Improving a minibinder against immunity protein Imm1

The target is immunity protein Imm1 from Pseudonocardiaceae.

Target sequence: MGDIRIRSWHGQKADSEVVEGASESQLRDAIDALDNKVTTEVTVDQADGSYLSIGGGAGRYHVSYGNSEDEYFTLQDESRSGGEEKLVTGGQLGVFDAASVVGKSLAVRAAATFLESGRLDDSLTWKES

Starting binder sequence: MTLLRIKITVLGKEFEFLFYIGDDDDDVYYKPKNLYSPVPGFPPYVQQAHPDRYVINISYNGEPVVFVIVRNDGSLTVKTKDDVEVEIEAEEVN

The predicted pose of the binder on its target:
């Protein structure tokens, strides 16, 4: 059972909203709130210290996984290759490989699986860092 | 609160990042600053997905070549791709 955090940035500081024991519906609403501008990070936390972070918004998302063993994976959309895309994650403008920027359906699917199971959806493509 | 400067040189290209660390307020997140010129083909990003850490990622040709976890106590975990020349310097700025 996971918790979600929703972060919005106003200047140098973020406001956080936490939903404990979040439902899939609450997760979808949180991802819907991502606007690639002010509200740019949704994190799903599991009790074992693993987490999945969704950044960006407005149709373009970066999805990453991390755990207490410092393993890190990023969701890929292999149909999106070549070039770079700018996306705001965690209140910070970043430059990402295009294949690591996904649409909403992939982001929601990855996040829902992690929220429910604490695992990565192994039917999706993940790249280790 | 301490300001940590991290300089990364990868394949002769320089990146510089500034982080606020040592703040014990769990509900307050501060933006890091990126102090680098754009480098085509080396997309960098910084992320604060977890309350007590930042992540720096630099890629080349679609592959991560430098990955750094920066913790609130100033400690680092550094991962680099095999056979890629990387130098990392970290300095507290007081």
């Amino acid at each position: 059972m996971g918790d979600i955090r929703i972060r919005s940035w106003h200047g140098q500081k973020a406001d956080s909203e936490v939903v404990e024991g979040a439902s899939e519906s609450q997760l979808r609403d949180a991802i819907d709130a991502l606007d690639n501008k002010v509200t740019t990070e949704v994190t799903v936390d599991q009790a074992d210290g693993s987490y999945l972070s969704i950044g960006g918004g407005a149709g373009r998302y970066h999805v990453s996984y991390g755990n207490s063993e410092d393993e890190y994976f990023t969701l890929q959309d292999e149909s999106r290759s070549g070039g770079e895309e700018k996306l705001v994650t965690g209140g910070q403008l970043g430059v990402f490989d295009a294949a690591s920027v996904v649409g909403k359906s992939l982001a929601v699917r990855a996040a829902a699986t992690f929220l429910e199971s604490g695992r990565l959806d192994d039917s999706l493509t993940w790249k280790e860092s | 609160m301490t300001l940590l400067r991290i300089k990364i040189t990868v394949l002769g290209k320089e990146f510089e990042f500034l982080f606020y660390i040592g703040d014990d307020d769990d509900d307050v997140y501060y933006k890091p600053k990126n102090l680098y010129s754009p480098v085509p083909g080396f997309p960098p990003y910084v992320q604060q997905a977890h309350p007590d850490r930042y992540v720096i990622n630099i890629s080349y040709n679609g592959e991560p070549v430098v990955f750094v976890i920066v913790r609130n106590d100033g400690s680092l975990t550094v991962k680099t791709k095999d056979d890629v020349e990387v130098e990392i310097e970290a300095e507290e700025v007081n």

Every structure and binding outcome here is computed, and none is measured.

1. Q47Y appears to impair predicted binding severely. In the starting design, binder Q47 on strand 3 hydrogen-bonds to target S64 and Y72. With tyrosine there, no reliable complex emerges, suggesting that the ring is too bulky for this polar site.

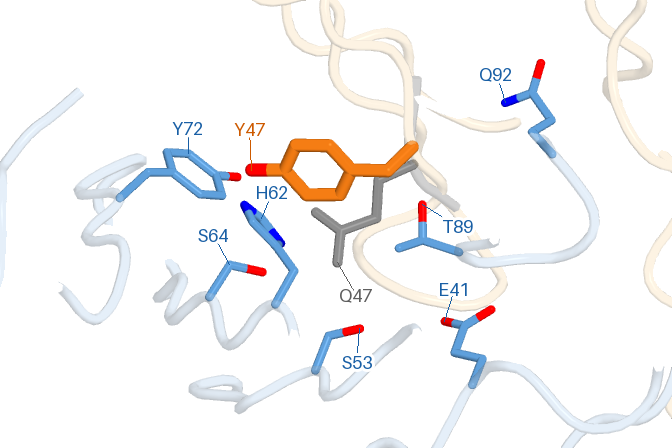
Q47Y near target S64 and Y72, with the old side chain gray, the new one orange and target residues blue. Here and below, any dashes link polar atoms that lie close in one sampled model; the discussion ignores those that don't recur across predictions.

2. R71Y is predicted to make a worse binder. On strand 5, the arginine's salt bridge with target D70 becomes a hydrogen bond, and binder E63 loses its salt bridge with target K127. A neutral hydroxyl is probably a poorer partner for the aspartate.

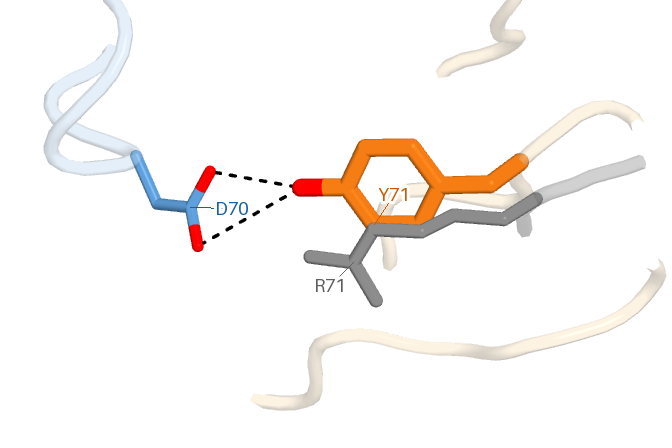
R71Y beside target D70.

3. Here is the call for Q47L with K79F: predicted binding is far down. Leucine cannot make the glutamine's hydrogen bonds, and phenylalanine replaces a strand 6 lysine that bonds to the backbone of target D70. The binder's placement becomes uncertain, and either loss of polarity could be responsible.

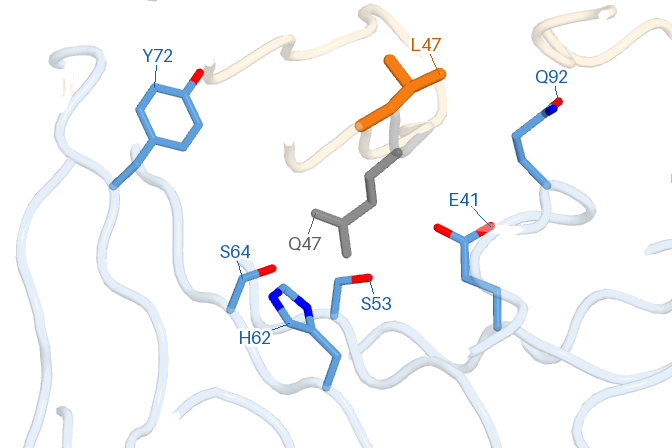
Q47L near target H62, S64 and Y72.

4. P32E appears to weaken binding in the model. Both residues only graze target Q92 from their loop, but binder Y29 loses its hold on target R7 and A14, while new contacts form elsewhere. Proline may matter here by shaping the loop.

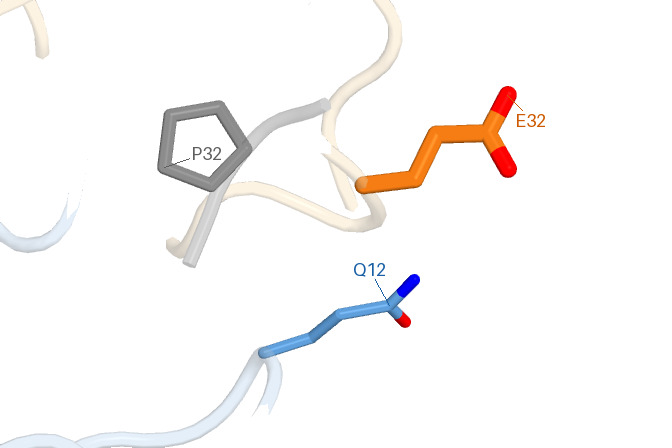
P32E near target Q12, with the old binder laid onto the new pose.

5. F67A is expected to give a much worse binder. The strand 5 phenylalanine rests against target Y72 and S129, and the alanine design finds no dependable placement. A methyl group probably leaves too much of that space empty.

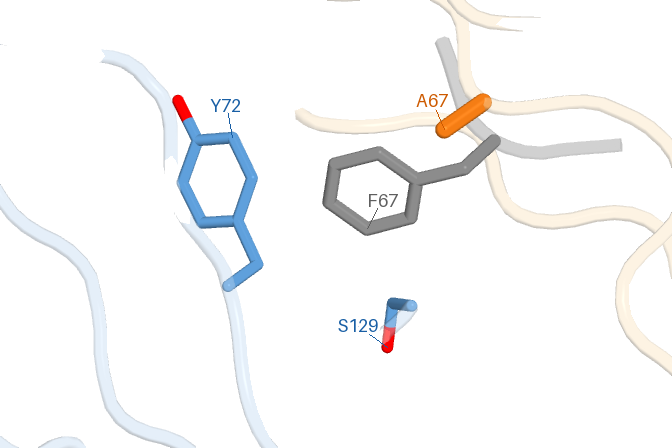
F67A beside target Y72 and S129.

6. For Q48E with R71L, computed binding is sharply down. Binder Q48, in a loop, only brushes target R7 and E41, whereas binder R71 pairs with target D70. No convincing complex forms. Losing that charge pair is a plausible cause, though the replacements are not separated.

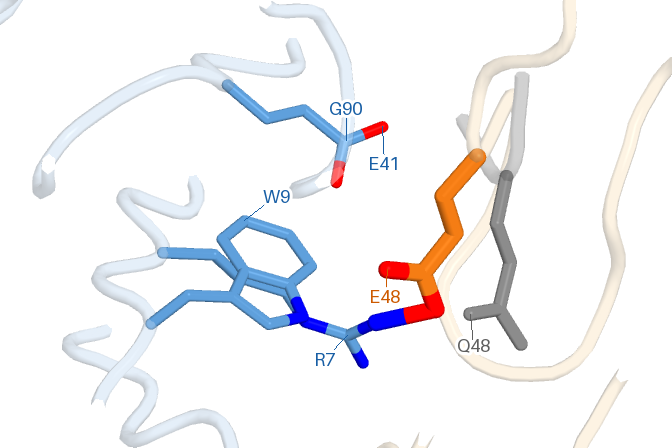
Q48E near target R7, W9 and E41.

7. P51D with F67Y appears to damage predicted binding badly. In the running best, the loop proline lies against target R5 and the phenylalanine against target Y72 and S129. The new arrangement is too uncertain to show whether the altered loop or the added hydroxyl is at fault.

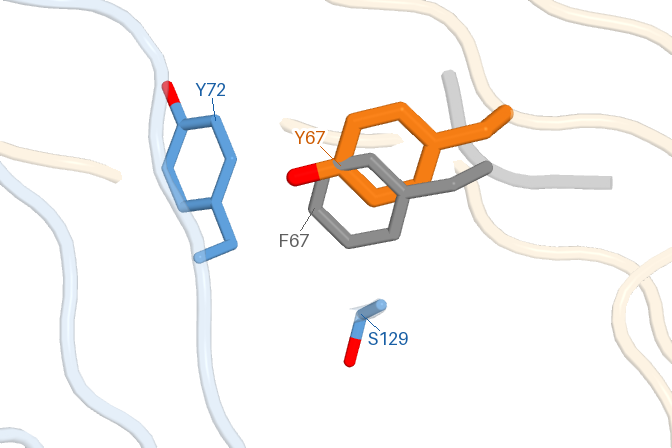
F67Y beside target Y72 and S129.

8. N57Y is modelled as a far worse binder. The strand 4 asparagine lightly touches target S129, while tyrosine finds no lasting partner. Hydrogen bonds from binder N34 to target Q92 and from binder P44 to target V95 disappear, so the larger ring may disturb the overall fit.

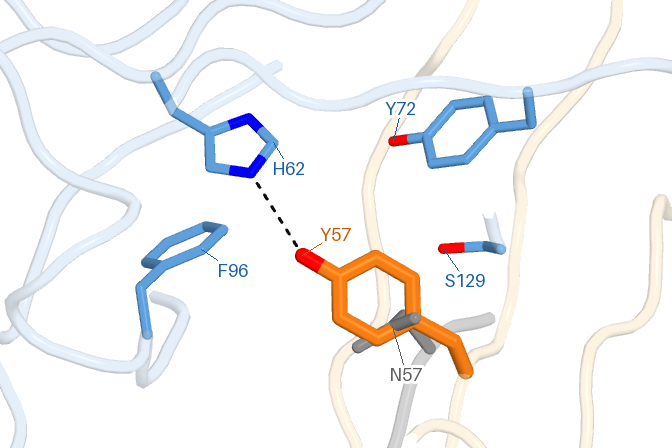
N57Y with target H62, Y72, F96 and S129.

9. The call for Y45P is that predicted binding falls steeply. On strand 3, the tyrosine nestles against target H62, G94 and F96 and hydrogen-bonds to target Y72. Proline removes the ring and hydroxyl and may distort the strand, which would explain why no credible complex remains.

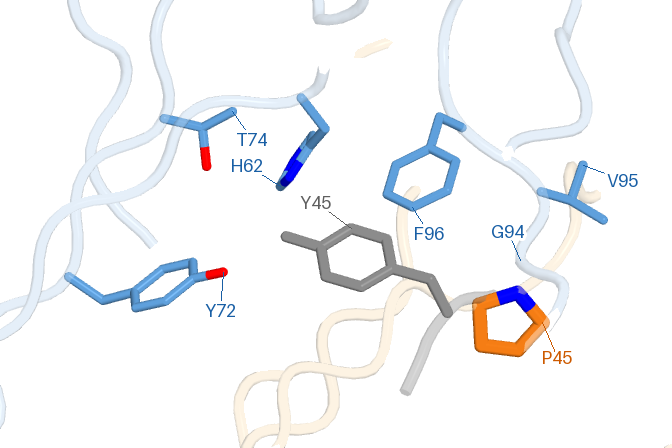
Y45P near target H62, Y72 and F96, with the variant laid onto the earlier design's pose.

10. E63D with R71E appears to impair modelled binding greatly. Both original strand 5 residues form salt bridges, with target K127 and D70 respectively. Aspartate has less reach, and glutamate would bring like charges together. Either could explain the uncertain placement, and the starting design remains the running best.

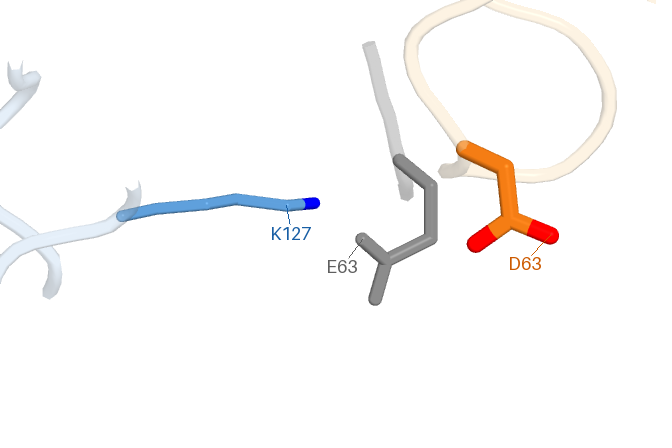
E63D beside target K127.

11. P43A is predicted to make a far better binder. The strand 3 proline contacts target E84, V95 and F96, while alanine keeps only the hydrophobic partners. Other contacts are also lost, so contacts do not explain the gain. Perhaps the strand sits more comfortably without proline's constraint. This design becomes the running best.

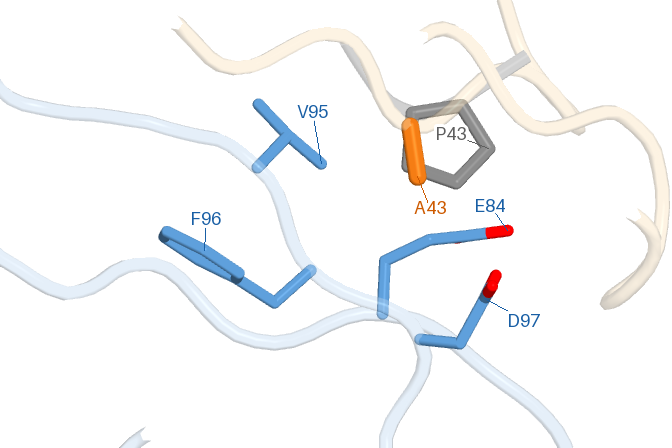
P43A near target E84, V95 and F96.

12. For S59P with P64R, expected binding is far down. Proline on strand 4 removes the serine's hydrogen bond to target D97. On strand 5, arginine only skims target S129, where the old proline lay against both K127 and S129. Binder P44 also lets go of target V95. Either replacement might unsettle the sheet.

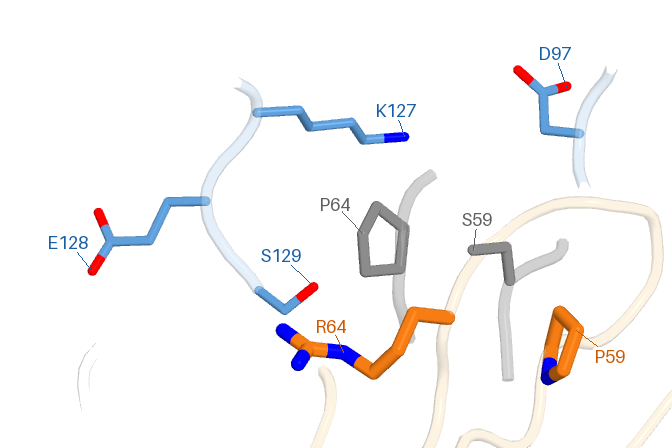
S59P and P64R near target D97, K127 and S129.

13. P38F appears to improve predicted binding. The loop proline has no consistent target contact, but phenylalanine reaches target K86, L93 and V95. Its ring probably gains by covering these hydrophobic side chains and the lysine's hydrocarbon stem. P38F joins P43A in the running best.

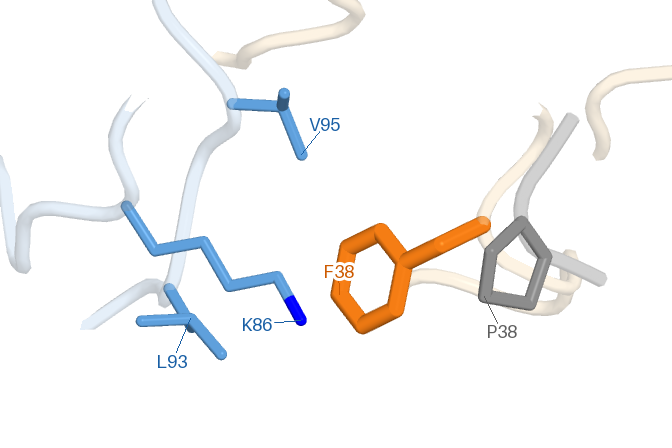
P38F beside target K86, L93 and V95.

14. A49E is expected to give a worse binder. The loop alanine touches target Y51, and its backbone bonds to target R7. Glutamate trades that bond for one to target Y51 and also reaches target Y72, while binder Q47 loses its bond to target S64. The longer side chain may crowd the glutamine's site.

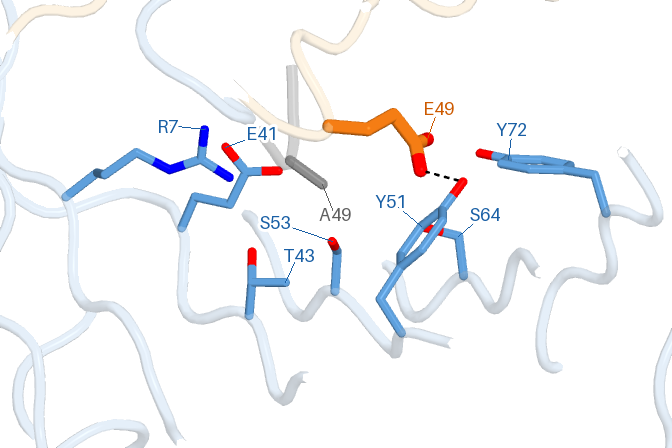
A49E near target R7, Y51, S64 and Y72.

15. Here is the call for P44V: predicted binding is about flat. Valine keeps the strand 3 backbone hydrogen bond with target V95 but loses the proline's packing against it. Gains and losses elsewhere seem to balance, and the running best keeps proline.

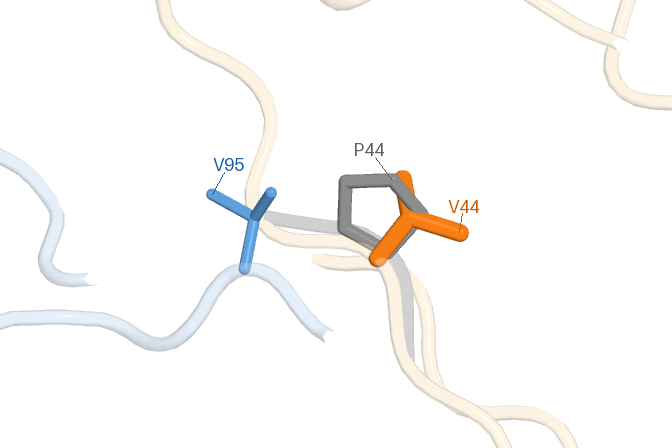
P44V beside target V95.

16. Y29R with F42Q appears to weaken computed binding severely. The loop tyrosine lies against target R7, W9 and A14 and hydrogen-bonds to that R7. Arginine keeps the backbone bond to target A14, but packs less and puts a positive charge beside target R7. Binder position 42, on strand 3, only grazes target E84 and V95 either way. Repulsion is a likely contributor, though neither replacement is tested alone.

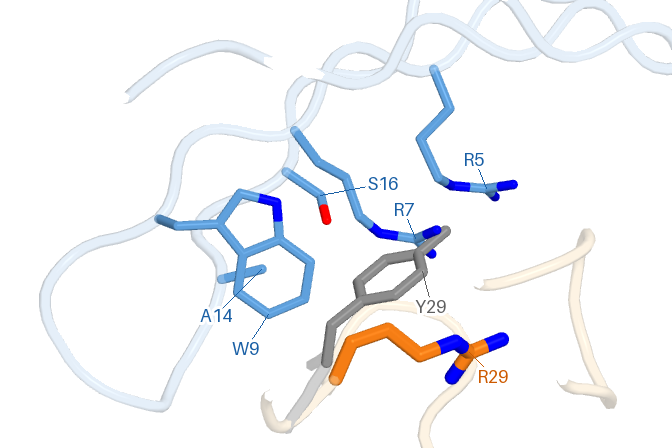
Y29R near target R7, W9 and A14.

17. P44F is modelled as a worse binder. Phenylalanine retains both the packing and the backbone bond with target V95, but binder K31 and N34 lose hydrogen bonds to target G11, Q12 and L93. Since valine is tolerated here, the ring's bulk may be shifting that binder loop.

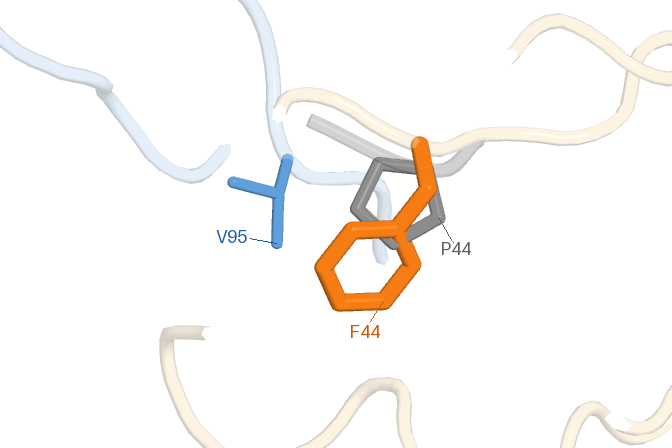
P44F beside target V95.

18. For H50L, predicted binding is essentially level. Leucine keeps this loop against target Y51 while giving up the histidine's hydrogen bond to target D45, suggesting that the bond is dispensable. The replacement is not carried forward.

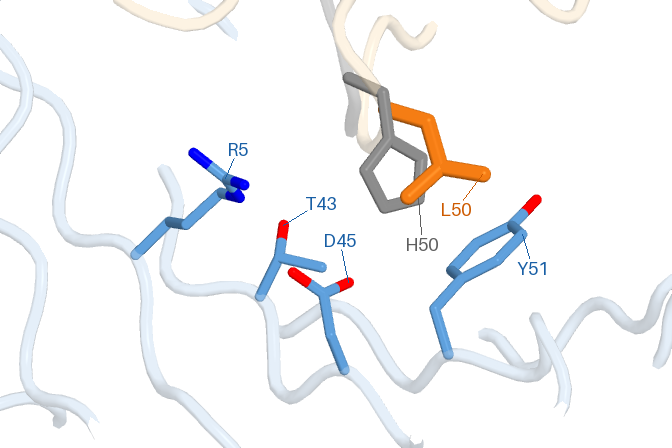
H50L near target D45 and Y51.

19. V46A with H50K appears to strengthen modelled binding. On strand 3, valine and alanine alike only brush target T89. Lysine stays against target Y51 and bonds to the backbone of target G49 in place of target D45. Its flexible stem and charged tip may suit that spot, but the gain cannot be assigned to one replacement. Both are kept.

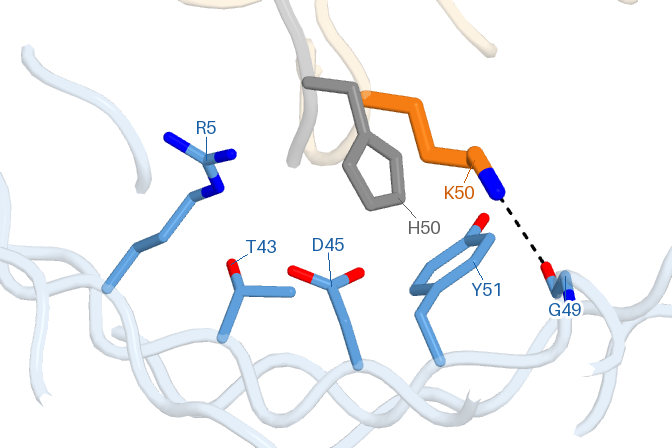
H50K near target D45, G49 and Y51.

The overall best design carries P38F, P43A, V46A and H50K. It is predicted to bind far better than the start, with a confidently modelled interface.

Final binder sequence: MTLLRIKITVLGKEFEFLFYIGDDDDDVYYKPKNLYSFVPGFAPYAQQAKPDRYVINISYNGEPVVFVIVRNDGSLTVKTKDDVEVEIEAEEVN

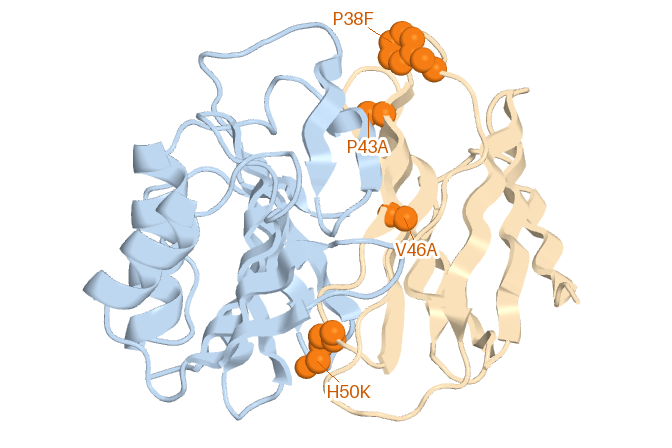
The final complex, with the target pale blue, the binder pale orange and the side chains of P38F, P43A, V46A and H50K as orange spheres.

Against Imm1, the predictions favor aromatic binder residues Y45 and F67 and the slim, polar Q47, all gathered around target Y72. They also favor complementary charges, with binder R53 and R71 facing target D70 and binder E63 facing target K127. Around target V95, the preferred binder has alanine at 43, a hydrophobic ring at 38 and a compact proline or valine at 44. Near target Y51, binder position 49 does better small, while 50 accepts varied side chains that keep the packing, with lysine favored in combination with A46.

The predictions argue against bulky rings at binder positions 44, 47 and 57, proline at 45, glutamate at 32 or 49, shrinking F67 and removing the charge of R71. Less certainly, because the evidence comes from paired replacements, they favor keeping binder S59 and P64, and tyrosine over a positive side chain at binder position 29, next to target R7.